The target is the low molecular weight phosphotyrosine protein phosphatase from Aculeata, and the binder is an 88-residue minibinder.

Target sequence: MTHKKKVLMVCLGNSCRSPMAEAVFQNQVREMGLSDFWDVESAAILGYHVGNNPEPRAMSTLRKAGITNYSHIARQITLDDFYKFDWIFGMDEYNIYRLYEMQPEDSRATIELLGKYDPAGLTVIQDPLFVDSAGFEKAFQQALRSVRSFLEINKVFRILK

Starting binder sequence: MEEDEREIEMLAEMFIQRFANYVAREFGPDLTEEERFEQFKKLRKKMKKLFEEHPDDPEFQEEIKDFFSLSPEEQEKALRDFLRELAQ

Folding the sequences together gives this model.
């Protein structure tokens, strides 16, 4: 009956960045043997894509990187999420603004940029629809580095507790 | 029609996101997080007001759609021009 740490990946539409970050997190947790300690989900700020699969280019990027058994249906973030999750990660500063605006006063969820953990210092994961054809791969690599760094930091912290 | 309204609302929020991140990048080192978020709040409020004043204006809707077809350099210019306009 181990209490898992819960992570929510958030972007504007839950179609590109947050599904890729969720998939990366799931894959990394499994590879590190940490599946009993971590849960991850993803959600959108906007309801426009609710019920849809992720953008095909996001799924193609994941498959190319060897992540082939991820599936997802877009959902919108709820007030309950701010009590369910220990960390809520935004992709860009507008996401963080919207998350803080929505967070209830008594919620203790940690809201931060996922890219805060990127050792390359690229703290904002841009919406790939605003960049050239390499934008999906760039966002994936930023998510991968950030997730690895986050899990390594929290692996050490939990051992010391 | 209702799908058109949801699409335009989505595009407006995407523009707000793009502009907010532009402002944070260009002026962020000079501002605290609270100050940047106050600017995001003001921007969102102004955009929602413009959207409410032009809900069926095809020229306004076309301008929003045209923005996302611009090159990155052209988008940057458009964002600078829009920022200047908002400062009035």
């Amino acid at each position: 009956m181990t209490h898992k740490k819960k992570v929510l990946m958030v972007c504007l539409g839950n179609s590109c960045r947050s599904p890729m970050a969720e998939a990366v997190f799931q894959n990394q947790v499994r590879e590190m043997g940490l599946s009993d300690f971590w849960d991850v989900e993803s959600a959108a700020i906007l309801g426009y894509h609710v019920g849809n699969n992720p953008e095909p280019r996001a799924m193609s990027t994941l498959r190319k990187a060897g992540i082939t058994n991820y599936s997802h249906i877009a959902r919108q973030i709820t007030l309950d999420d701010f009590y369910k999750f220990d960390w809520i990660f935004g992709m860009d500063e507008y996401n963080i603004y919207r998350l803080y605006e929505m967070q209830p006063e008594d919620s203790r969820a940690t809201i931060e940029l996922l890219g805060k953990y990127d050792p390359a210092g690229l703290t904002v994961i841009q919406d790939p629809l605003f960049v050239d054809s390499a934008g999906f791969e760039k966002a994936f690599q930023q998510a991968l580095r950030s997730v690895r760094s986050f899990l390594e930091i929290n692996k050490v912290f939990r051992i010391l507790k | 029609m209702e799908e058109d309204e949801r699409e335009i609302e989505m595009l407006a929020e995407m523009f707000i996101q793009r502009f907010a991140n532009y402002v944070a990048r260009e002026f962020g080192p000079d501002l605290t997080e609270e100050e940047r978020f106050e600017q995001f709040k003001k921007l969102r409020k102004k955009m929602k007001k413009l959207f409410e004043e032009h809900p069926d204006d095809p020229e306004f809707q076309e301008e929003i759609k045209d923005f996302f077809s611009l090159s990155p350099e052209e988008q940057e210019k458009a964002l600078r021009d829009f920022l200047r306009e908002l400062a009035q």

Nobody has measured binding here: every structure and every effect described below is the output of a structure prediction model.

### Variant 1: Glu7→Val/Gln17→Val/Arg18→Ala

All three swaps fall on helix 1 of the binder. Glu7 only grazes the target's Tyr48. Gln17 is busier, lying against target Leu12, Asp92 and Tyr94 and hydrogen-bonding to Arg17, Asn95 and Asp127. Arg18 rests on target Phe130.

Predicted affinity is lower than the starting design's, so the start remains the running best. Val7 settles on Tyr48, but Val17 keeps only Tyr94 and Ala18 touches nothing steadily. Binder Asn21 also loses its contacts with Asp92 and Glu93, while Arg44 gains a salt bridge with Glu101. A likely factor is that valine cannot hydrogen-bond through its side chain in a polar part of the target.

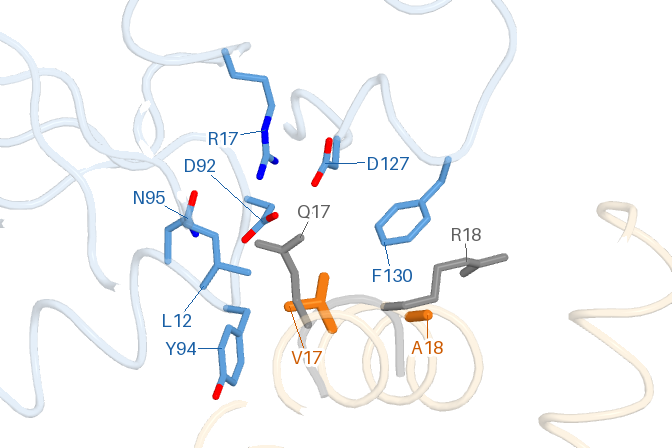
Close-up of Gln17→Val and Arg18→Ala, with the old side chains in gray, the new ones in orange and target residues Leu12, Arg17, Asp92, Tyr94, Asn95, Asp127 and Phe130 in blue. Each close-up shows one of several predicted models, with close polar atoms joined by dashes; some don't hold up in repeat predictions, and the text doesn't count them.

### Variant 2: Glu13→Tyr/Arg36→His/Arg44→Tyr

On helix 1, Glu13 touches target Leu46, hydrogen-bonds to Tyr94 and forms a salt bridge with Arg98. On helix 2, Arg36 pairs with target Glu93, and Arg44 hydrogen-bonds to Tyr94 while lying against Arg98, despite the like charge.

The variant scores far below the running best, which stays the starting design. The model no longer places the binder reliably, so there are no new contacts to read. The swaps remove two charged side chains that had opposite-charge partners, which may contribute, but the three effects cannot be separated.

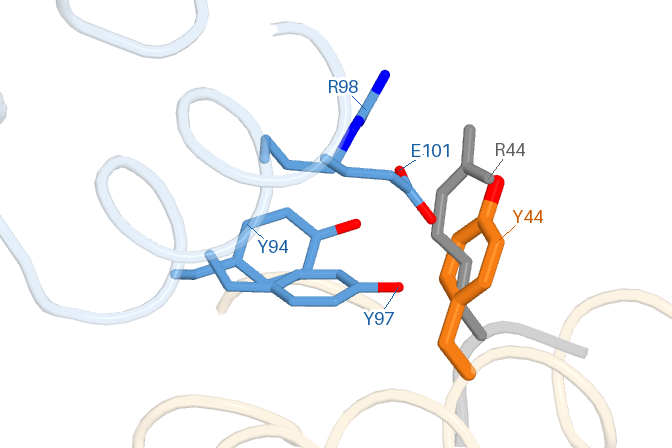
Close-up of Arg44→Tyr, laid onto the earlier design's pose, with target residues Tyr94, Tyr97, Arg98 and Glu101.

### Variant 3: Asn21→Tyr/Phe40→Gln/Lys41→Leu

Asn21, on helix 1, hydrogen-bonds to target Asp92 and to the backbone of Glu93. On helix 2, Phe40 covers target Glu93 and Tyr97, and Lys41 also lies on Tyr97.

Together these swaps are predicted to weaken binding severely, and the starting design is kept. Again the binder has no dependable position. One plausible contributor is the exchange of aromatic Phe40 for a polar side chain beside Tyr97, though bulky Tyr21 could matter as much.

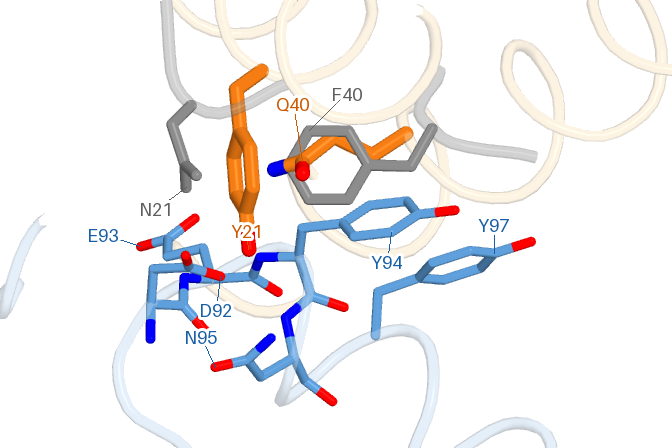
Close-up of Asn21→Tyr and Phe40→Gln, laid onto the earlier design's pose, with target residues Asp92, Glu93, Tyr94, Asn95 and Tyr97.

### Variant 4: Asn21→Asp

This single swap returns to Asn21 and its hydrogen bonds to target Asp92 and the Glu93 backbone. The new side chain is almost the same size but carries a negative charge.

Predicted affinity is higher, and Asp21 is carried forward in the new running best. The local contacts do not explain why: Asp21 sits near Asp92, a like charge, and binder Gln17 loses its hydrogen bond to Asn95. Elsewhere, Met10 gains contact with target Leu12 and Leu46, and Glu13 with Leu12, so a small shift of the helix may be part of the answer.

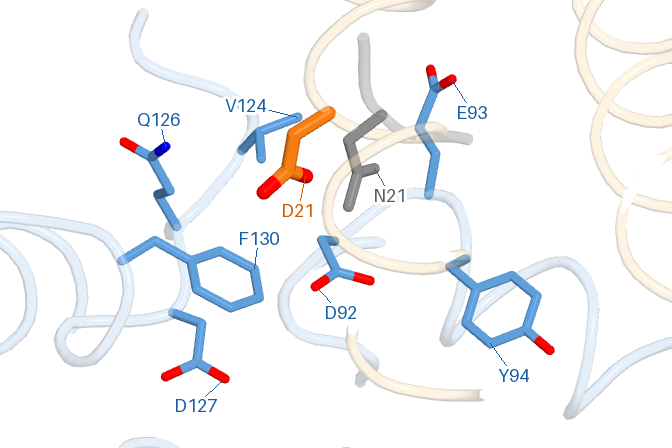
Close-up of Asn21→Asp, with target residues Asp92, Glu93, Tyr94, Val124, Gln126, Asp127 and Phe130.

### Variant 5: Glu13→Asp/Arg18→Lys/Arg36→Tyr

Glu13 now touches target Leu12, Leu46 and Tyr94, and keeps its hydrogen bond to Tyr94 and salt bridge with Arg98. Arg18 lies on Phe130, and Arg36 pairs with Glu93. Two of the swaps preserve charge; the third replaces it with an aromatic ring.

The result scores far below the running best, and none of the swaps is kept. No trustworthy pose emerges. Losing the positive charge opposite Glu93 is one possible cause, but this combination cannot single it out.

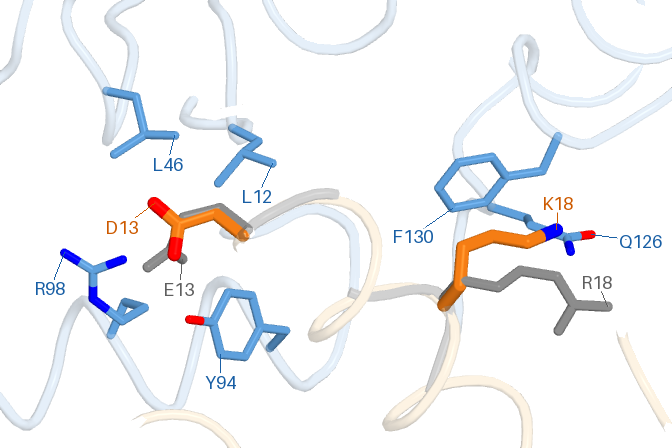
Close-up of Glu13→Asp and Arg18→Lys, laid onto the earlier design's pose, with target residues Leu12, Leu46, Tyr94, Arg98, Gln126 and Phe130.

### Variant 6: Ile8→Gly/Gln17→Glu/Lys41→Ala

Ile8 makes no steady contact with the target. Gln17 lies against target Leu12, Asp92, Tyr94 and Phe130 and hydrogen-bonds to Arg17 and Asp127. Lys41 rests on Tyr97.

The trio is predicted to strengthen binding, and all three swaps join the running best. Glu17 forms a salt bridge with the target's Arg17 and a hydrogen bond to Asn95, though it also sits near the acidic Asp92 and Asp127. Ala41 still touches Tyr97, and Gly8 touches nothing. The new charge pair with Arg17 is a reasonable explanation, but not an isolated one.

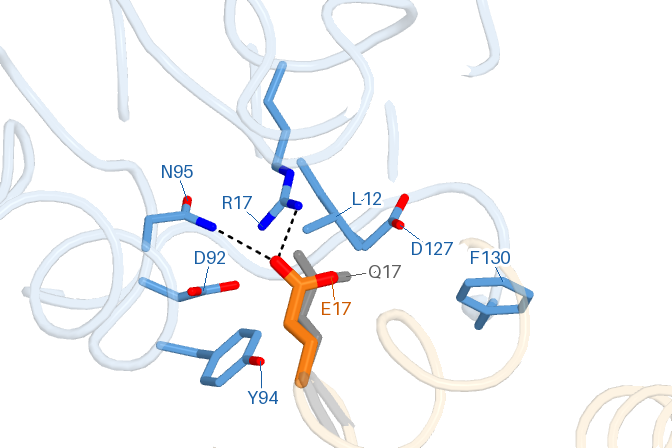
Close-up of Gln17→Glu, with target residues Leu12, Arg17, Asp92, Tyr94, Asn95, Asp127 and Phe130.

### Variant 7: Glu13→Asp

Here the Glu13 swap is made alone. Glu13 touches target Leu12, Leu46 and Tyr94, hydrogen-bonds to Tyr94 and pairs with Arg98. Aspartate has the same charge on a side chain one carbon shorter.

Predicted affinity is much lower, and Glu13 stays. The binder's placement becomes unreliable. With charge unchanged, the likeliest reason is length: aspartate may not reach the partners that glutamate does.

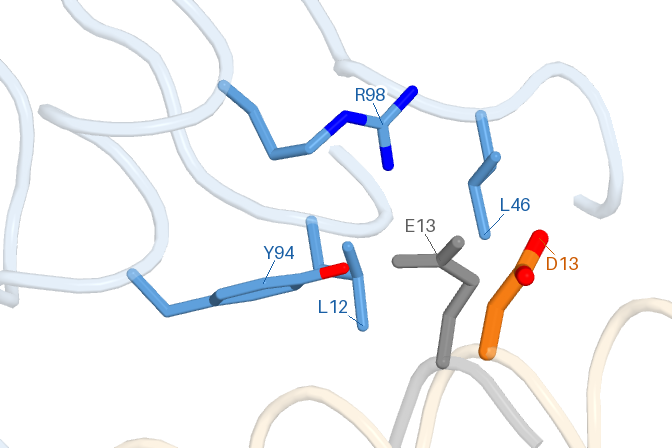
Close-up of Glu13→Asp, laid onto the earlier design's pose, with target residues Leu12, Leu46, Tyr94 and Arg98.

### Variant 8: Glu17→Ile/Ala20→Tyr/Phe40→Asn

Glu17 holds its salt bridge with target Arg17 and hydrogen bond to Asn95. Small Ala20 sits on Tyr94, and Phe40 covers Glu93, Tyr94 and Tyr97.

This variant scores far below the running best, which is unchanged. The model finds no settled pose. Isoleucine cannot pair with Arg17, tyrosine is far bulkier than alanine, and asparagine lacks phenylalanine's aromatic surface; any of these could contribute.

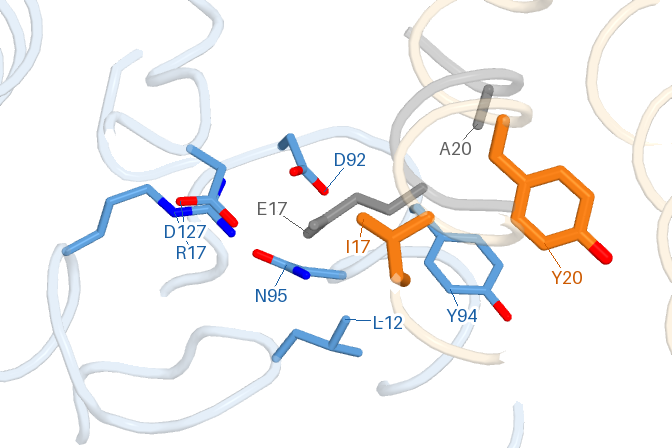
Close-up of Glu17→Ile and Ala20→Tyr, laid onto the earlier design's pose, with target residues Leu12, Arg17, Asp92, Tyr94, Asn95 and Asp127.

### Variant 9: Glu13→Pro/Ile16→Val/Arg44→Tyr

Glu13 has the contacts described above. Ile16 lies on target Tyr94. Arg44 hydrogen-bonds to Tyr94, sits against Arg98 and now also forms a salt bridge with Glu101.

Binding is predicted to weaken greatly, and the swaps are dropped. This time the pose is readable. Pro13 keeps only Leu46, Val16 keeps Tyr94, and Tyr44 rests on Tyr94 and Tyr97. Glu7 and Ala20 lose their contacts with Tyr48 and Tyr94. The loss of both salt bridges, to Arg98 and Glu101, probably hurts, and proline is also a poor fit within a helix.

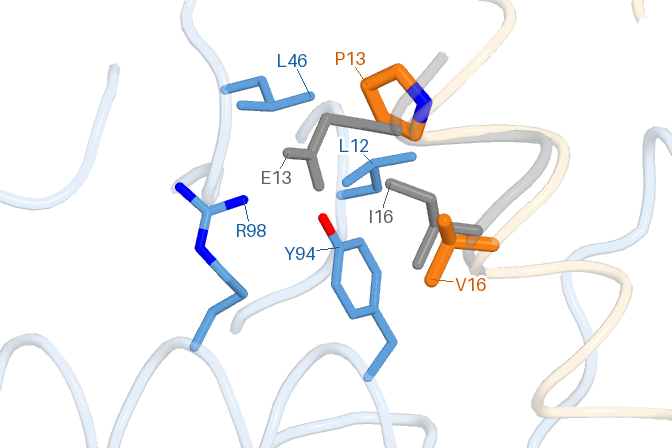
Close-up of Glu13→Pro and Ile16→Val, with target residues Leu12, Leu46, Tyr94 and Arg98.

### Variant 10: Arg18→Gln/Ala24→Arg/Glu76→Asn

In the running best, Arg18 has no steady target contact, Ala24 only brushes Glu93, and Glu76, on helix 4, is away from the target.

Predicted affinity rises, and all three swaps are carried forward. Gln18 lies on target Phe130, Arg24 reaches Glu93 and Val124, and Asn76 still touches nothing. Arg24 probably helps by placing a long, positively charged side chain near acidic Glu93, but its share cannot be separated from the others'.

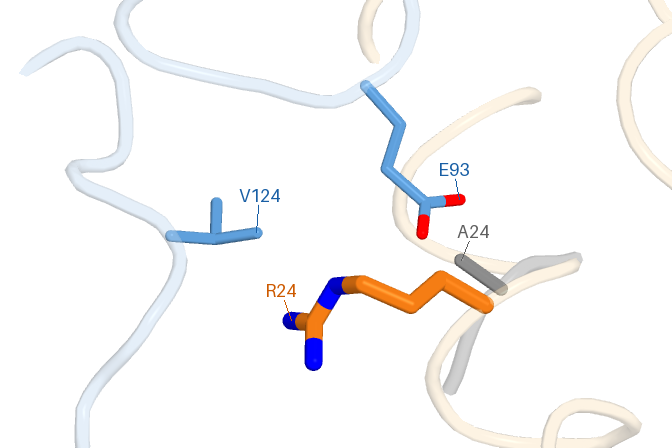
Close-up of Ala24→Arg, with target residues Glu93 and Val124.

### Variant 11: Met14→Ile/Ala20→His/Arg25→Tyr

Met14 lies on target Phe130 and Ala20 on Tyr94, while Arg25 has no steady contact.

The variant falls far below the running best and is set aside. Its pose cannot be trusted. Histidine's extra bulk in place of alanine against Tyr94 may be a problem, but the swap is not tested alone.

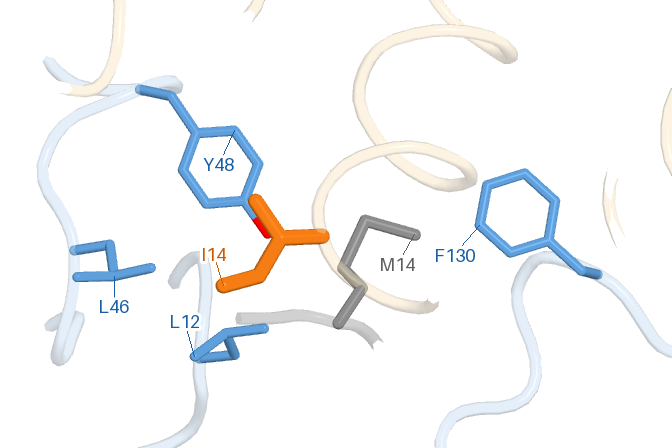
Close-up of Met14→Ile, with target residues Leu12, Leu46, Tyr48 and Phe130.

### Variant 12: Ile16→Val/Ala20→His/Arg25→Tyr

Two swaps recur from the previous variant, now joined by a change at Ile16. Ile16 and Ala20 both touch target Tyr94; Arg25 remains free of the target.

Predicted affinity is again far lower, and the running best stands. No dependable pose is found. Since Met14 is intact here, its replacement is not needed for so large a loss. Crowding by His20 remains a possible cause, as does the change at Arg25.

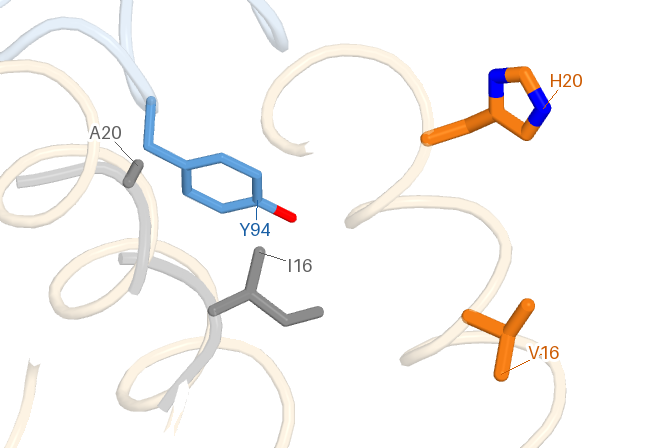
Close-up of Ala20→His and Ile16→Val, laid onto the earlier design's pose, with target residue Tyr94.

### Variant 13: Glu13→Val/Glu17→Leu/Asp21→Glu

Glu13 pairs with target Arg98 and Glu17 with target Arg17. Asp21 now hydrogen-bonds to Gln126.

This combination is predicted to weaken binding drastically, and nothing is kept. The binder's position is again uncertain. Valine and leucine remove both negative charges that face the target's arginines, a likely cause, while the effect of lengthening Asp21 stays hidden.

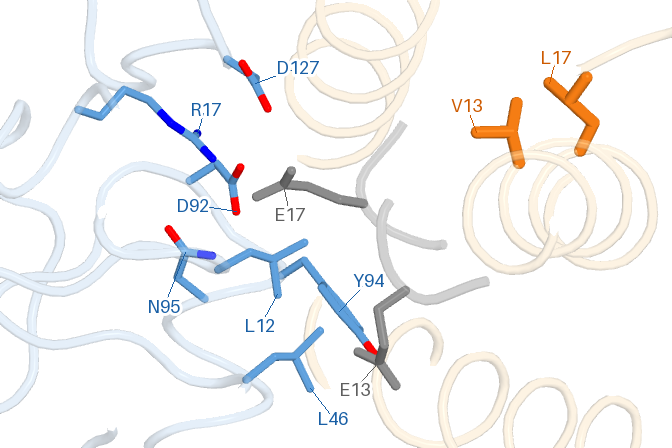
Close-up of Glu17→Leu and Glu13→Val, laid onto the earlier design's pose, with target residues Leu12, Arg17, Leu46, Asp92, Tyr94, Asn95 and Asp127.

### Variant 14: Glu9→Phe/Met10→Phe/Glu17→Arg

Glu9 hardly meets target Leu46. Met10 lies on Leu12, Leu46 and Tyr48, and Glu17 pairs with the target's Arg17.

The variant scores far below the running best, which is retained. The pose is readable: Phe9 adds little, and Phe10 keeps Met10's contacts and adds His49. Arg17 of the binder gains a salt bridge with Asp127 but now sits near the target's own Arg17, and Ala20 loses Tyr94. That like-charge clash is a plausible reason, since the contacts at position 10 look no poorer.

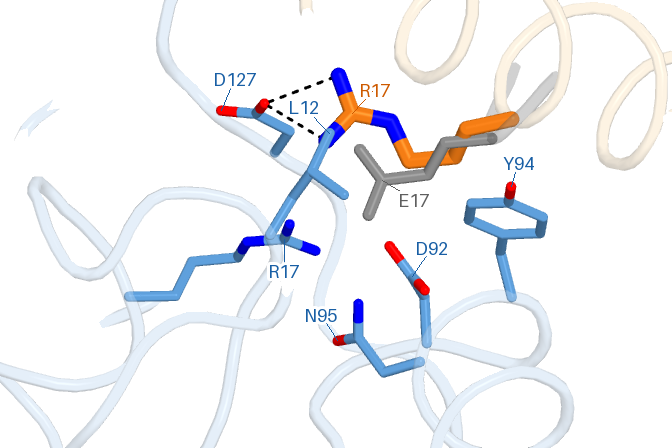
Close-up of Glu17→Arg, with target residues Leu12, Arg17, Asp92, Tyr94, Asn95 and Asp127.

### Variant 15: Glu13→Asp/Asp21→Glu/Phe40→Trp

Glu13 keeps its links to target Tyr94 and Arg98, Asp21 its hydrogen bond to Gln126, and Phe40 its cover over Glu93, Tyr94 and Tyr97.

Predicted affinity is far lower, and the running best does not change. The pose is unreliable. Glu13→Asp alone gave a similarly large loss, so it may be enough to explain this one; the other two swaps cannot be judged.

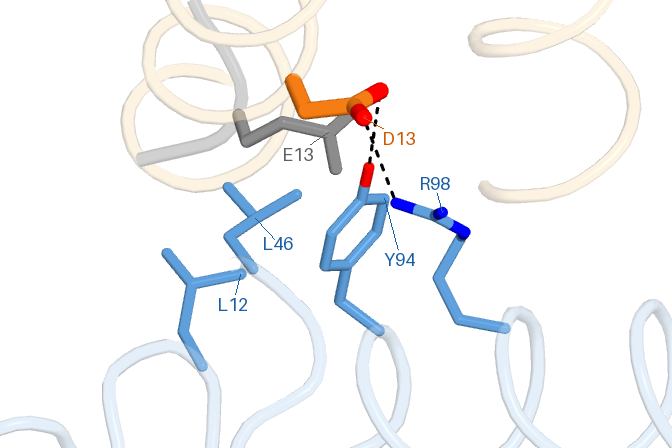
Close-up of Glu13→Asp, with target residues Leu12, Leu46, Tyr94 and Arg98.

### What this target wants from a binder

The overall best is variant 10, which carries Gly8, Glu17, Gln18, Asp21, Arg24, Ala41 and Asn76. Its predicted affinity is far higher than the starting design's.

Final binder sequence: MEEDEREGEMLAEMFIEQFADYVRREFGPDLTEEERFEQFAKLRKKMKKLFEEHPDDPEFQEEIKDFFSLSPEEQNKALRDFLRELAQ

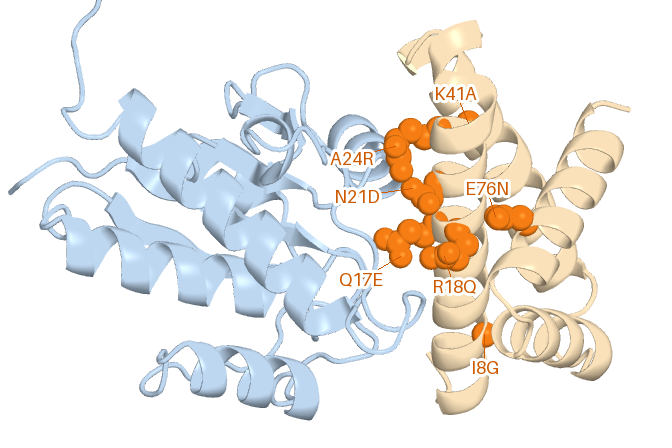
The whole final complex, with the target in pale blue, the binder in pale orange and the side chains that differ from the start as orange spheres.

The predictions favor a helix 1 that presents acids to the target's arginines. Position 13 is the clearest case: it wants glutamate, facing Arg98 and Tyr94. Shortening it to aspartate is costly even alone, and tyrosine, proline and valine appear only in variants that fare far worse. Position 17 also seems to want glutamate, opposite the target's Arg17; hydrophobic residues and arginine there accompany losses, though always alongside other swaps. At position 21, aspartate beats asparagine in a clean comparison, for reasons the contacts leave open.

Around these acids, the target offers greasy and aromatic surface. Met10, Met14 and Ile16 cover parts of it, and Ala20 is probably best left small beside Tyr94. On helix 2, Phe37 and Phe40 cover Tyr97; Phe37 was never varied, and replacements of Phe40 failed only in company. Ala41 is enough beside the same tyrosine.

Positive charge suits the neighborhood of Glu93 and Glu101, where Arg24, Arg36 and Arg44 sit, although none was tested alone. What to avoid, most firmly, is any change to Glu13; more tentatively, uncharged residues at 17, 36 and 44, a positive charge at 17, and bulk at 20.